# Design review: a nanobody against a Roadblock/LAMTOR2 domain protein

The starting design is a nanobody (VHH) that rests its CDR2, CDR3 and part of its framework against a Roadblock/LAMTOR2 domain-containing protein from Thermaceae. All structures and binding outcomes here are computed predictions, with no laboratory measurement behind them.

Target, possibly one domain of the protein: MAYLTGLSALGVDQAVFTGMDGLVIEALGQGPPSAEALAAELAALARRMDPLAQALGGKVLRFTLATEDREVLAVRVGEFLLGAVVHRGLNRKAVGQELSRIALRLEEAWREG

Starting nanobody: EVQLVESGGGLVQPGGSLTLSCAASGFTFSTYMMAWYRQAPGKKRELVAGVYRETIRMYMDSVKGRFTISRDNAKNSVYLQMNSLRAEDTAVYYCAAFDLYVAGLRYWGQGTLVTVSS

Structure prediction before any mutation:
Amino acid sequence: MAYLTGLSALGVDQAVFTGMDGLVIEALGQGPPSAEALAAELAALARRMDPLAQALGGKVLRFTLATEDREVLAVRVGEFLLGAVVHRGLNRKAVGQELSRIALRLEEAWREG
Amino acid sequence: EVQLVESGGGLVQPGGSLTLSCAASGFTFSTYMMAWYRQAPGKKRELVAGVYRETIRMYMDSVKGRFTISRDNAKNSVYLQMNSLRAEDTAVYYCAAFDLYVAGLRYWGQGTLVTVSS
């Protein structure tokens, strides 16, 4: 069962599900970057922002990085990350909503015993 | 056949320590998320701690700093070190295994009772 499947219909270029260790759990689409590089870099960025997040009273919940052509949207769920790479101009709201839905599924799987 | 066998429960005084162990068999242990849950009488079962790939650990807020989860993939075992125990930690503790790729697929042990009482 793939967690990322719903993102395919939204036209994302790539998506990854990774732990904060930067190792891929699930990937969708093709690069560049490779799924492995994407997961590792997103985890590294999230960890690098921890001091600022702590100063702001919390943990990184989400972030984005945009270039001229593409954007990555990332959502943290516990000790995991979800990331989706889109061309700029794609429906970012729908992608963000889908990432949030996936995050809730992950939390539900853990909470319900 | 999947088996999860807990051990290490017992009676302990407040402030004391216990180590719970769970021996697993019948699945590829290293690829599963392992967790401890607990259920006190009249309460819902709740996640206490989880560990994935020895590098990713999570804890419920009330046990952070007191409990430590660990796993030994060579021994197919997961452990819960419980320190500074309180009366509210009294519960049956269950070992659980989750396959992150198969939503809803999880396995349960039979449980081990921990009683924290003077």
């Amino acid at each position: 069962m793939a967690y990322l499947t719903g993102l395919s219909a939204l036209g994302v270029d790539q998506a990854v599900f990774t732990g904060m260790d930067g190792l891929v759990i699930e990937a969708l689409g093709q690069g560049p970057p490779s799924a492995e590089a994407l997961a590792a870099e997103l985890a590294a960025l999230a960890r690098r922002m921890d001091p600022l997040a702590q100063a702001l009273g919390g943990k990184v919940l989400r972030f984005t990085l945009a270039t001229e052509d593409r954007e990555v949207l990332a959502v943290r769920v516990g000790e995991f990350l979800l990331g989706a790479v889109v061309h700029r101009g794609l429906n970012r709201k729908a992608v963000g909503q889908e990432l949030s839905r996936i995050a809730l599924r992950l939390e539900e799987a853990w909470r319900e015993g | 056949e999947v088996q999860l066998v807990e051990s290490g429960g017992g009676l302990v005084q407040p402030g004391g320590s216990l180590t719970l162990s769970c021996a697993a068999s019948g699945f590829t242990f290293s690829t599963y998320m392992m967790a401890w849950y607990r259920q006190a009488p009249g309460k819902k079962r709740e996640l206490v701690a989880g560990v994935y790939r020895e590098t990713i650990r999570m804890y419920m807020d009330s046990v952070k700093g007191r409990f430590t989860i660990s796993r030994d993939n060579a021994k197919n075992s997961v452990y819960l070190q419980m320190n500074s125990l309180r009366a509210e930690d009294t519960a049956v503790y269950y070992c659980a295994a989750f396959d992150l790729y198969v939503a809803g697929l999880r396995y349960w042990g039979q449980g081990t009772l921990v009683t924290v009482s003077s």

Numbering runs sequentially along each chain, without an antibody scheme. In the binder's CDR2, R53 and T55 make polar contacts with target D21, while Y52, I56 and M58 cover a surface that includes target I25, F80 and W110. In CDR3, L100 and Y101 also meet target I25, and R106 hydrogen-bonds to the backbone of target A109. Framework residues Y37 and W108 reach the target's C-terminal end.

## CDR2 and the base of CDR3

The first candidate, R57K, leaves computed binding about level. Arginine and lysine are both positive and both only graze target E79, so the start remains the working design.

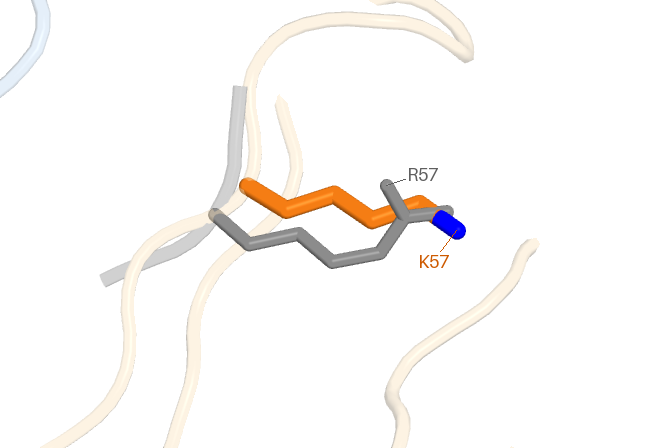
R57K, with the old side chain gray and the new one orange; target residues, blue in close-ups, are too distant to appear here. Here and below, any dashes link polar atoms that lie close in one sampled model; the description keeps to bonds found in a majority of the models.

T55L is predicted to be very harmful. Threonine hydrogen-bonds to target D21, and with leucine the model cannot place the nanobody reliably. A larger, nonpolar side chain probably makes a poor neighbour for that carboxylate.

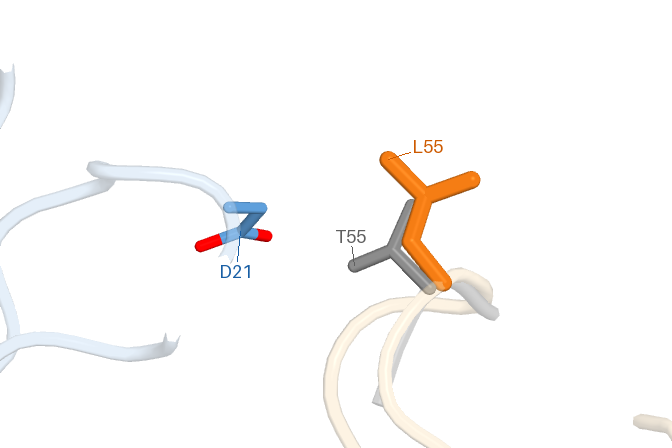
T55L beside target D21.

With F98V, computed binding drops sharply. F98, at the base of CDR3, has no consistent target contact and the valine variant has no dependable pose, so contacts do not explain the loss. Valine may be too small to support the loop.

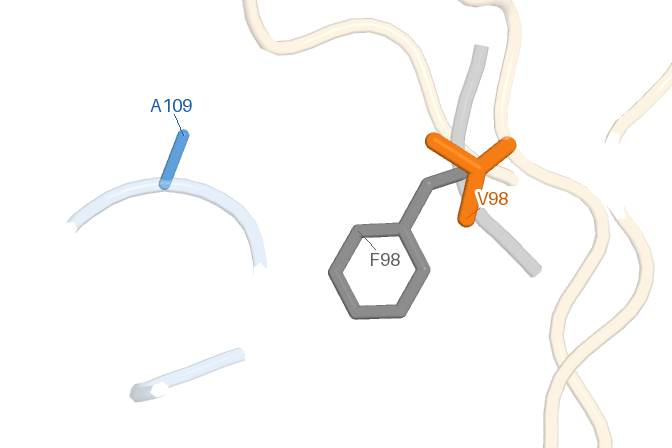
F98V near target A109.

R53F makes the nanobody far less likely to bind, by the model. Arginine forms a salt bridge with target D21, lies against target L23 and hydrogen-bonds to its backbone. Phenylalanine can supply neither polar interaction, and the complex becomes uncertain.

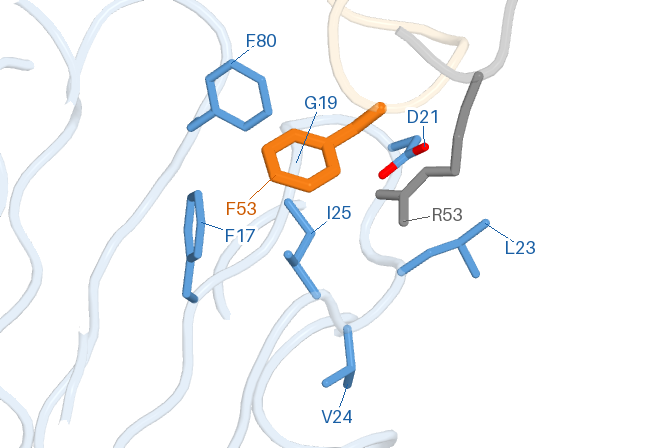
R53F laid onto the earlier pose, with target D21, L23, V24 and their neighbours.

Y52F outperforms the start in silico. Tyrosine rests on target I25, whereas phenylalanine touches both I25 and F80, suggesting that this hydrophobic patch prefers a ring without a hydroxyl. Binder M58 loses contact with target W110, and binder Y101 loses its hydrogen bond to the target I25 backbone. Y52F enters the working design.

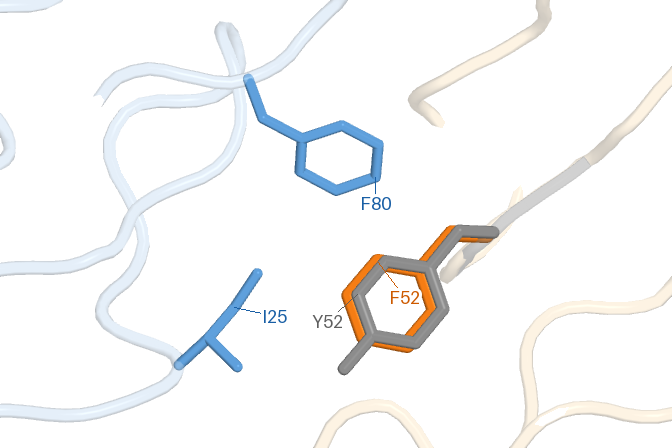
Y52F against target I25 and F80.

I56T sends computed binding far down. Isoleucine fits among target G19, D21, E79 and F80, while threonine yields no trustworthy placement. Both branch at the beta carbon, so the loss of nonpolar bulk is the likely cause.

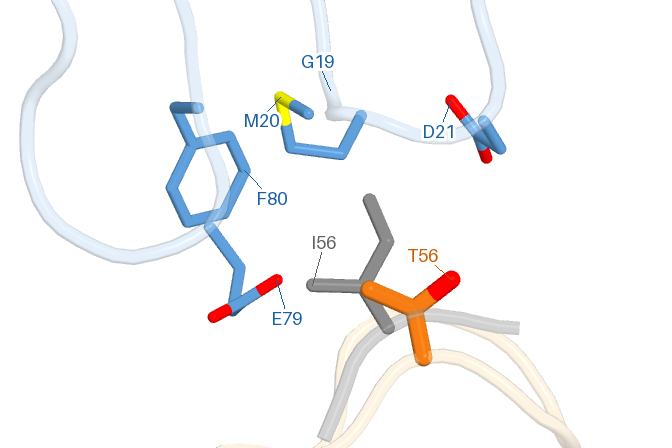
I56T overlaid on the earlier pose, among target G19, M20, D21, E79 and F80.

F52L underperforms the working design in silico. Leucine retains target F80 but gives up I25, and new contacts from binder M33, T55 and I56 do not compensate. An aromatic ring seems better at spanning the patch, and F52 stays.

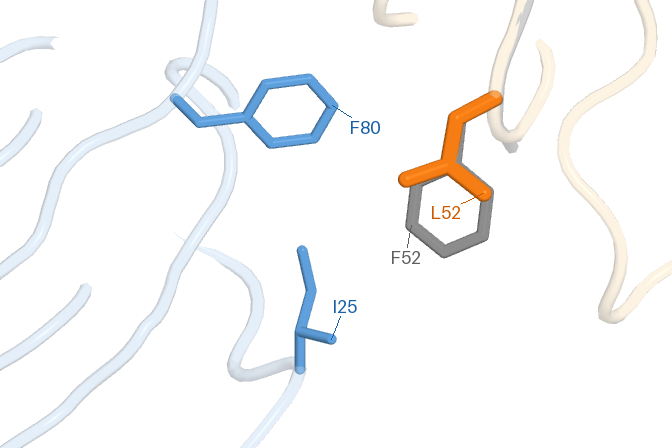
F52L with target I25 and F80.

R53F, now tried alongside F52, is again predicted to be severely harmful. Arginine's links to target D21 and the L23 backbone are removed, and no clear binding mode emerges. The change at position 52 apparently cannot stand in for them.

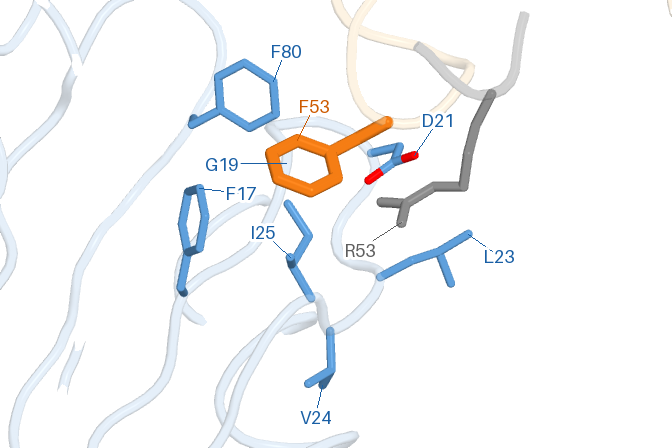
R53F superimposed on the earlier pose, near target F17, D21, L23 and I25.

The I56P candidate is much less likely to bind, by the model, which finds no convincing arrangement for it. Proline probably cannot fill isoleucine's space between the target loops carrying D21 and F80, and it may also distort CDR2.

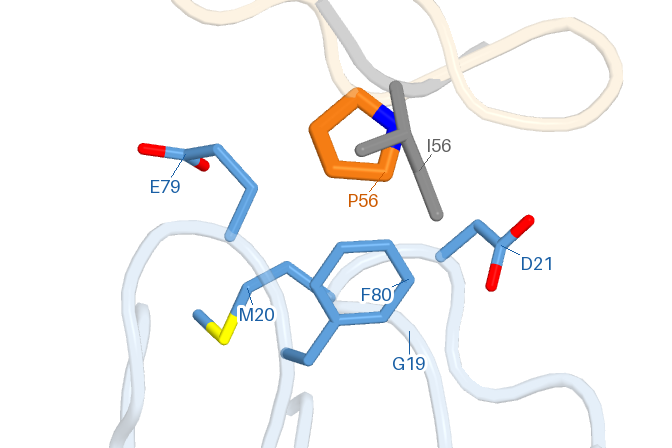
I56P placed on the earlier pose, with target G19, M20, D21, E79 and F80.

## Around the target's C-terminal end

Computed binding goes up with F98I. In the working design, phenylalanine touches only target G113, whereas isoleucine lies against target A109 and W110. Binder M33 and M58 also gain contact with W110, and binder R106 bonds to the target E108 backbone, although some packing is lost, including binder L100 on target I25. Isoleucine may fit more closely than the ring while offering reach that valine lacks, though valine was tried before Y52F. F98I is carried forward.

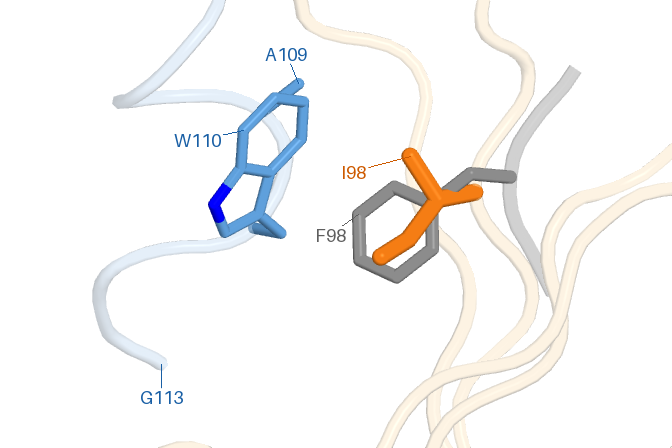
F98I with target A109, W110 and G113.

R106F is predicted to be harmless but no help. Arginine's hydrogen bonds to the backbone of target E108 and E112 give way to a ring resting on G113. Binder I98 loses target A109 and W110, while gains elsewhere include a backbone hydrogen bond between binder L47 and target R111. These changes seem to balance, and R106 stays.

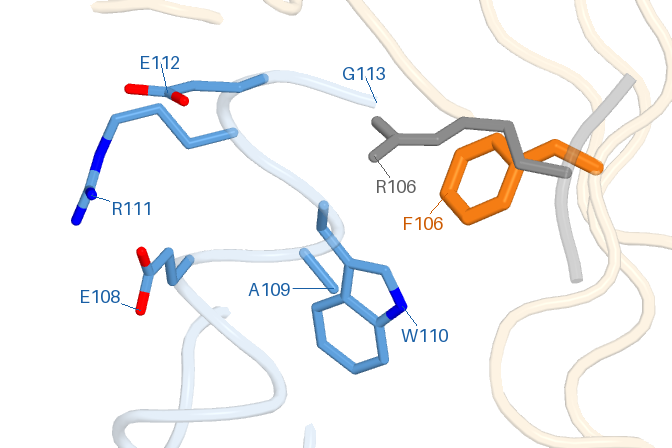
R106F along target residues E108 to G113.

R106G lowers computed binding. The same hydrogen bonds and I98 contacts disappear, but glycine makes no lasting contact of its own. Since phenylalanine is tolerated, this position may need a substantial side chain more than a positive charge.

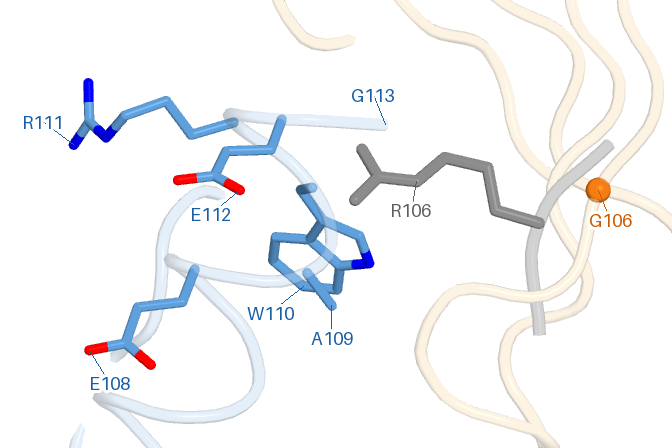
R106G beside the target stretch from E108 to G113.

M33A, in CDR1, underperforms by a wide margin in silico. Alanine still touches target W110, as methionine does, and binder I98 loses target A109, so the contacts hardly account for so large a drop. The shorter side chain may leave a cavity.

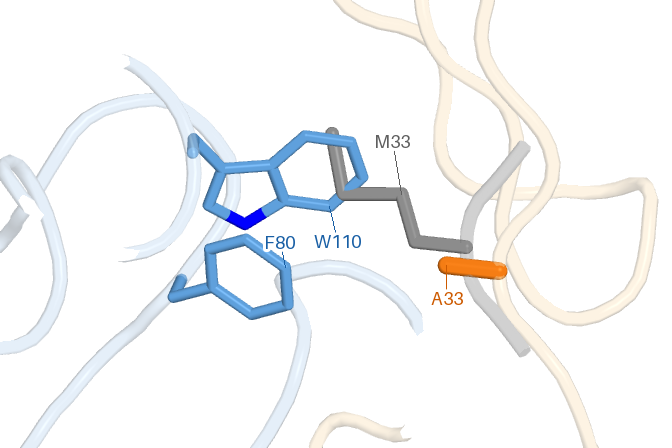
M33A with target F80 and W110.

Repeating R57K on the current working design makes no appreciable difference to predicted binding. Either residue merely brushes target E79. Binder M58 gains target E79 and F80, but binder R53 loses a hydrogen bond to the target V24 backbone, and binder K64 approaches the like-charged target K59. R57 is retained.

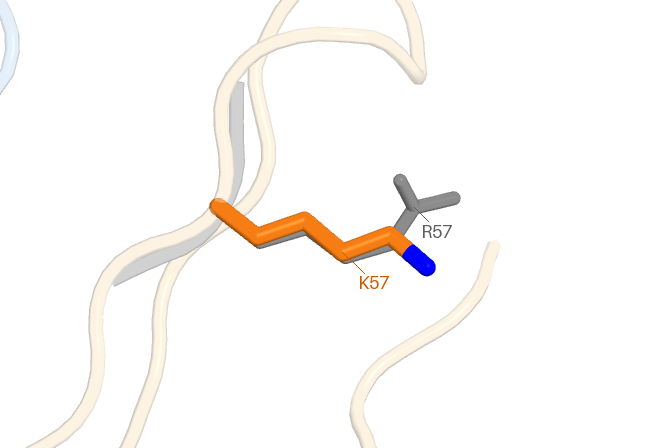
R57K, with no target residue near enough to draw.

By the model, M58G leaves the nanobody far less likely to bind. Methionine leans on target W110, and with glycine the docking is unresolved. Lost hydrophobic cover and a looser backbone could both contribute.

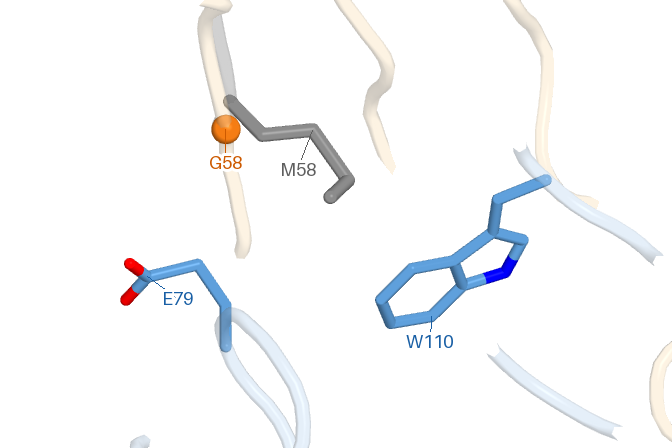
M58G near target E79 and W110.

M33L performs on a par with the working design in silico and is not adopted. Leucine contacts target F80 where methionine contacts W110. Together with the alanine result, this suggests that nonpolar volume here matters more than which ring it meets.

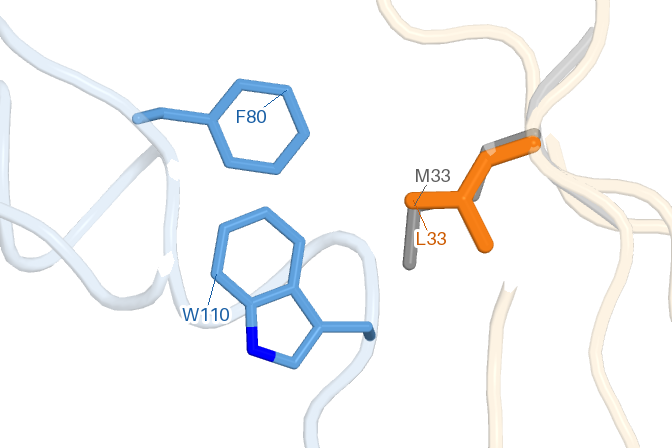
M33L beside target F80 and W110.

## The middle of CDR3

A103P is predicted to be helpful. Alanine touches only target Y3, while proline meets target M1, A2, Y3 and R105. Binder R45 and R106 gain salt bridges to target E112, as R106 gives up its bond to that residue's backbone and binder W108 leaves target G113. Proline plausibly adds packing surface and steadies the loop. It joins the working design.

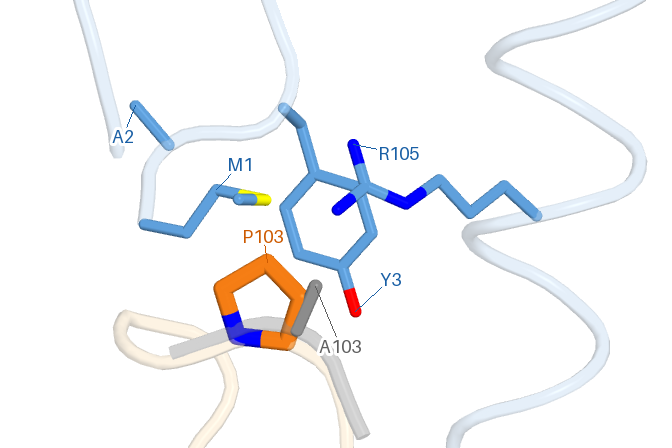
A103P with target M1, A2, Y3 and R105.

Computed binding falls steeply with L100G. Leucine sits against target F80 and W110, and without it the model settles on no credible complex. Glycine probably leaves those rings uncovered and CDR3 more flexible.

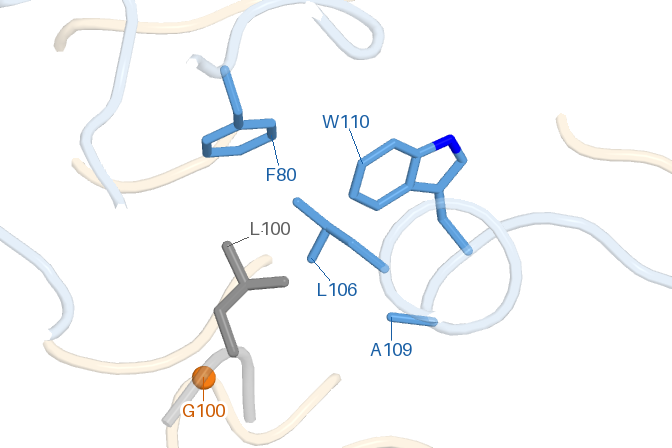
L100G laid onto the earlier pose, with target F80, L106, A109 and W110.

## The interface as a whole

The best design combines Y52F, F98I and A103P. It far outperforms the start in silico, and its interface is predicted with confidence.

Final nanobody: EVQLVESGGGLVQPGGSLTLSCAASGFTFSTYMMAWYRQAPGKKRELVAGVFRETIRMYMDSVKGRFTISRDNAKNSVYLQMNSLRAEDTAVYYCAAIDLYVPGLRYWGQGTLVTVSS

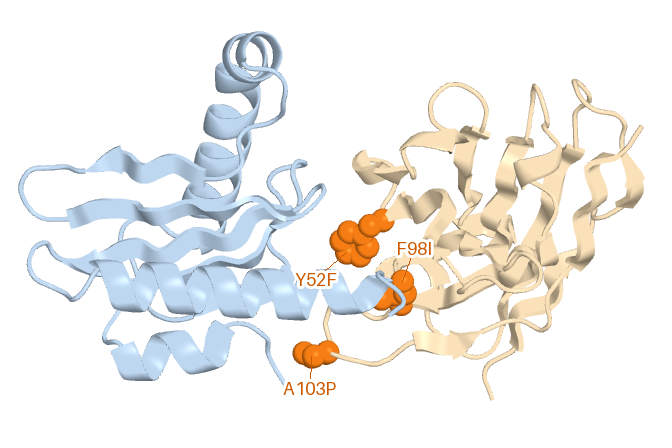
The final complex, with the target pale blue, the binder pale orange and side chains that differ from the start as orange spheres.

The predictions favor nonpolar cover over target I25, F80, A109 and W110. On the binder, that means phenylalanine at 52, isoleucine at 56 and 98, methionine at 58, leucine at 100, and methionine or leucine at 33. They also favor polar partners for target D21, supplied by binder R53 and T55, and proline at 103 against the target's N-terminus. There is latitude at binder position 57, which accepts arginine or lysine, and at 106, which accepts arginine or phenylalanine.

By the same predictions, a binder should avoid bulky hydrophobic replacements at 53 and 55, leucine at 52, threonine or proline at 56, and small side chains at 33, 58, 98, 100 and 106.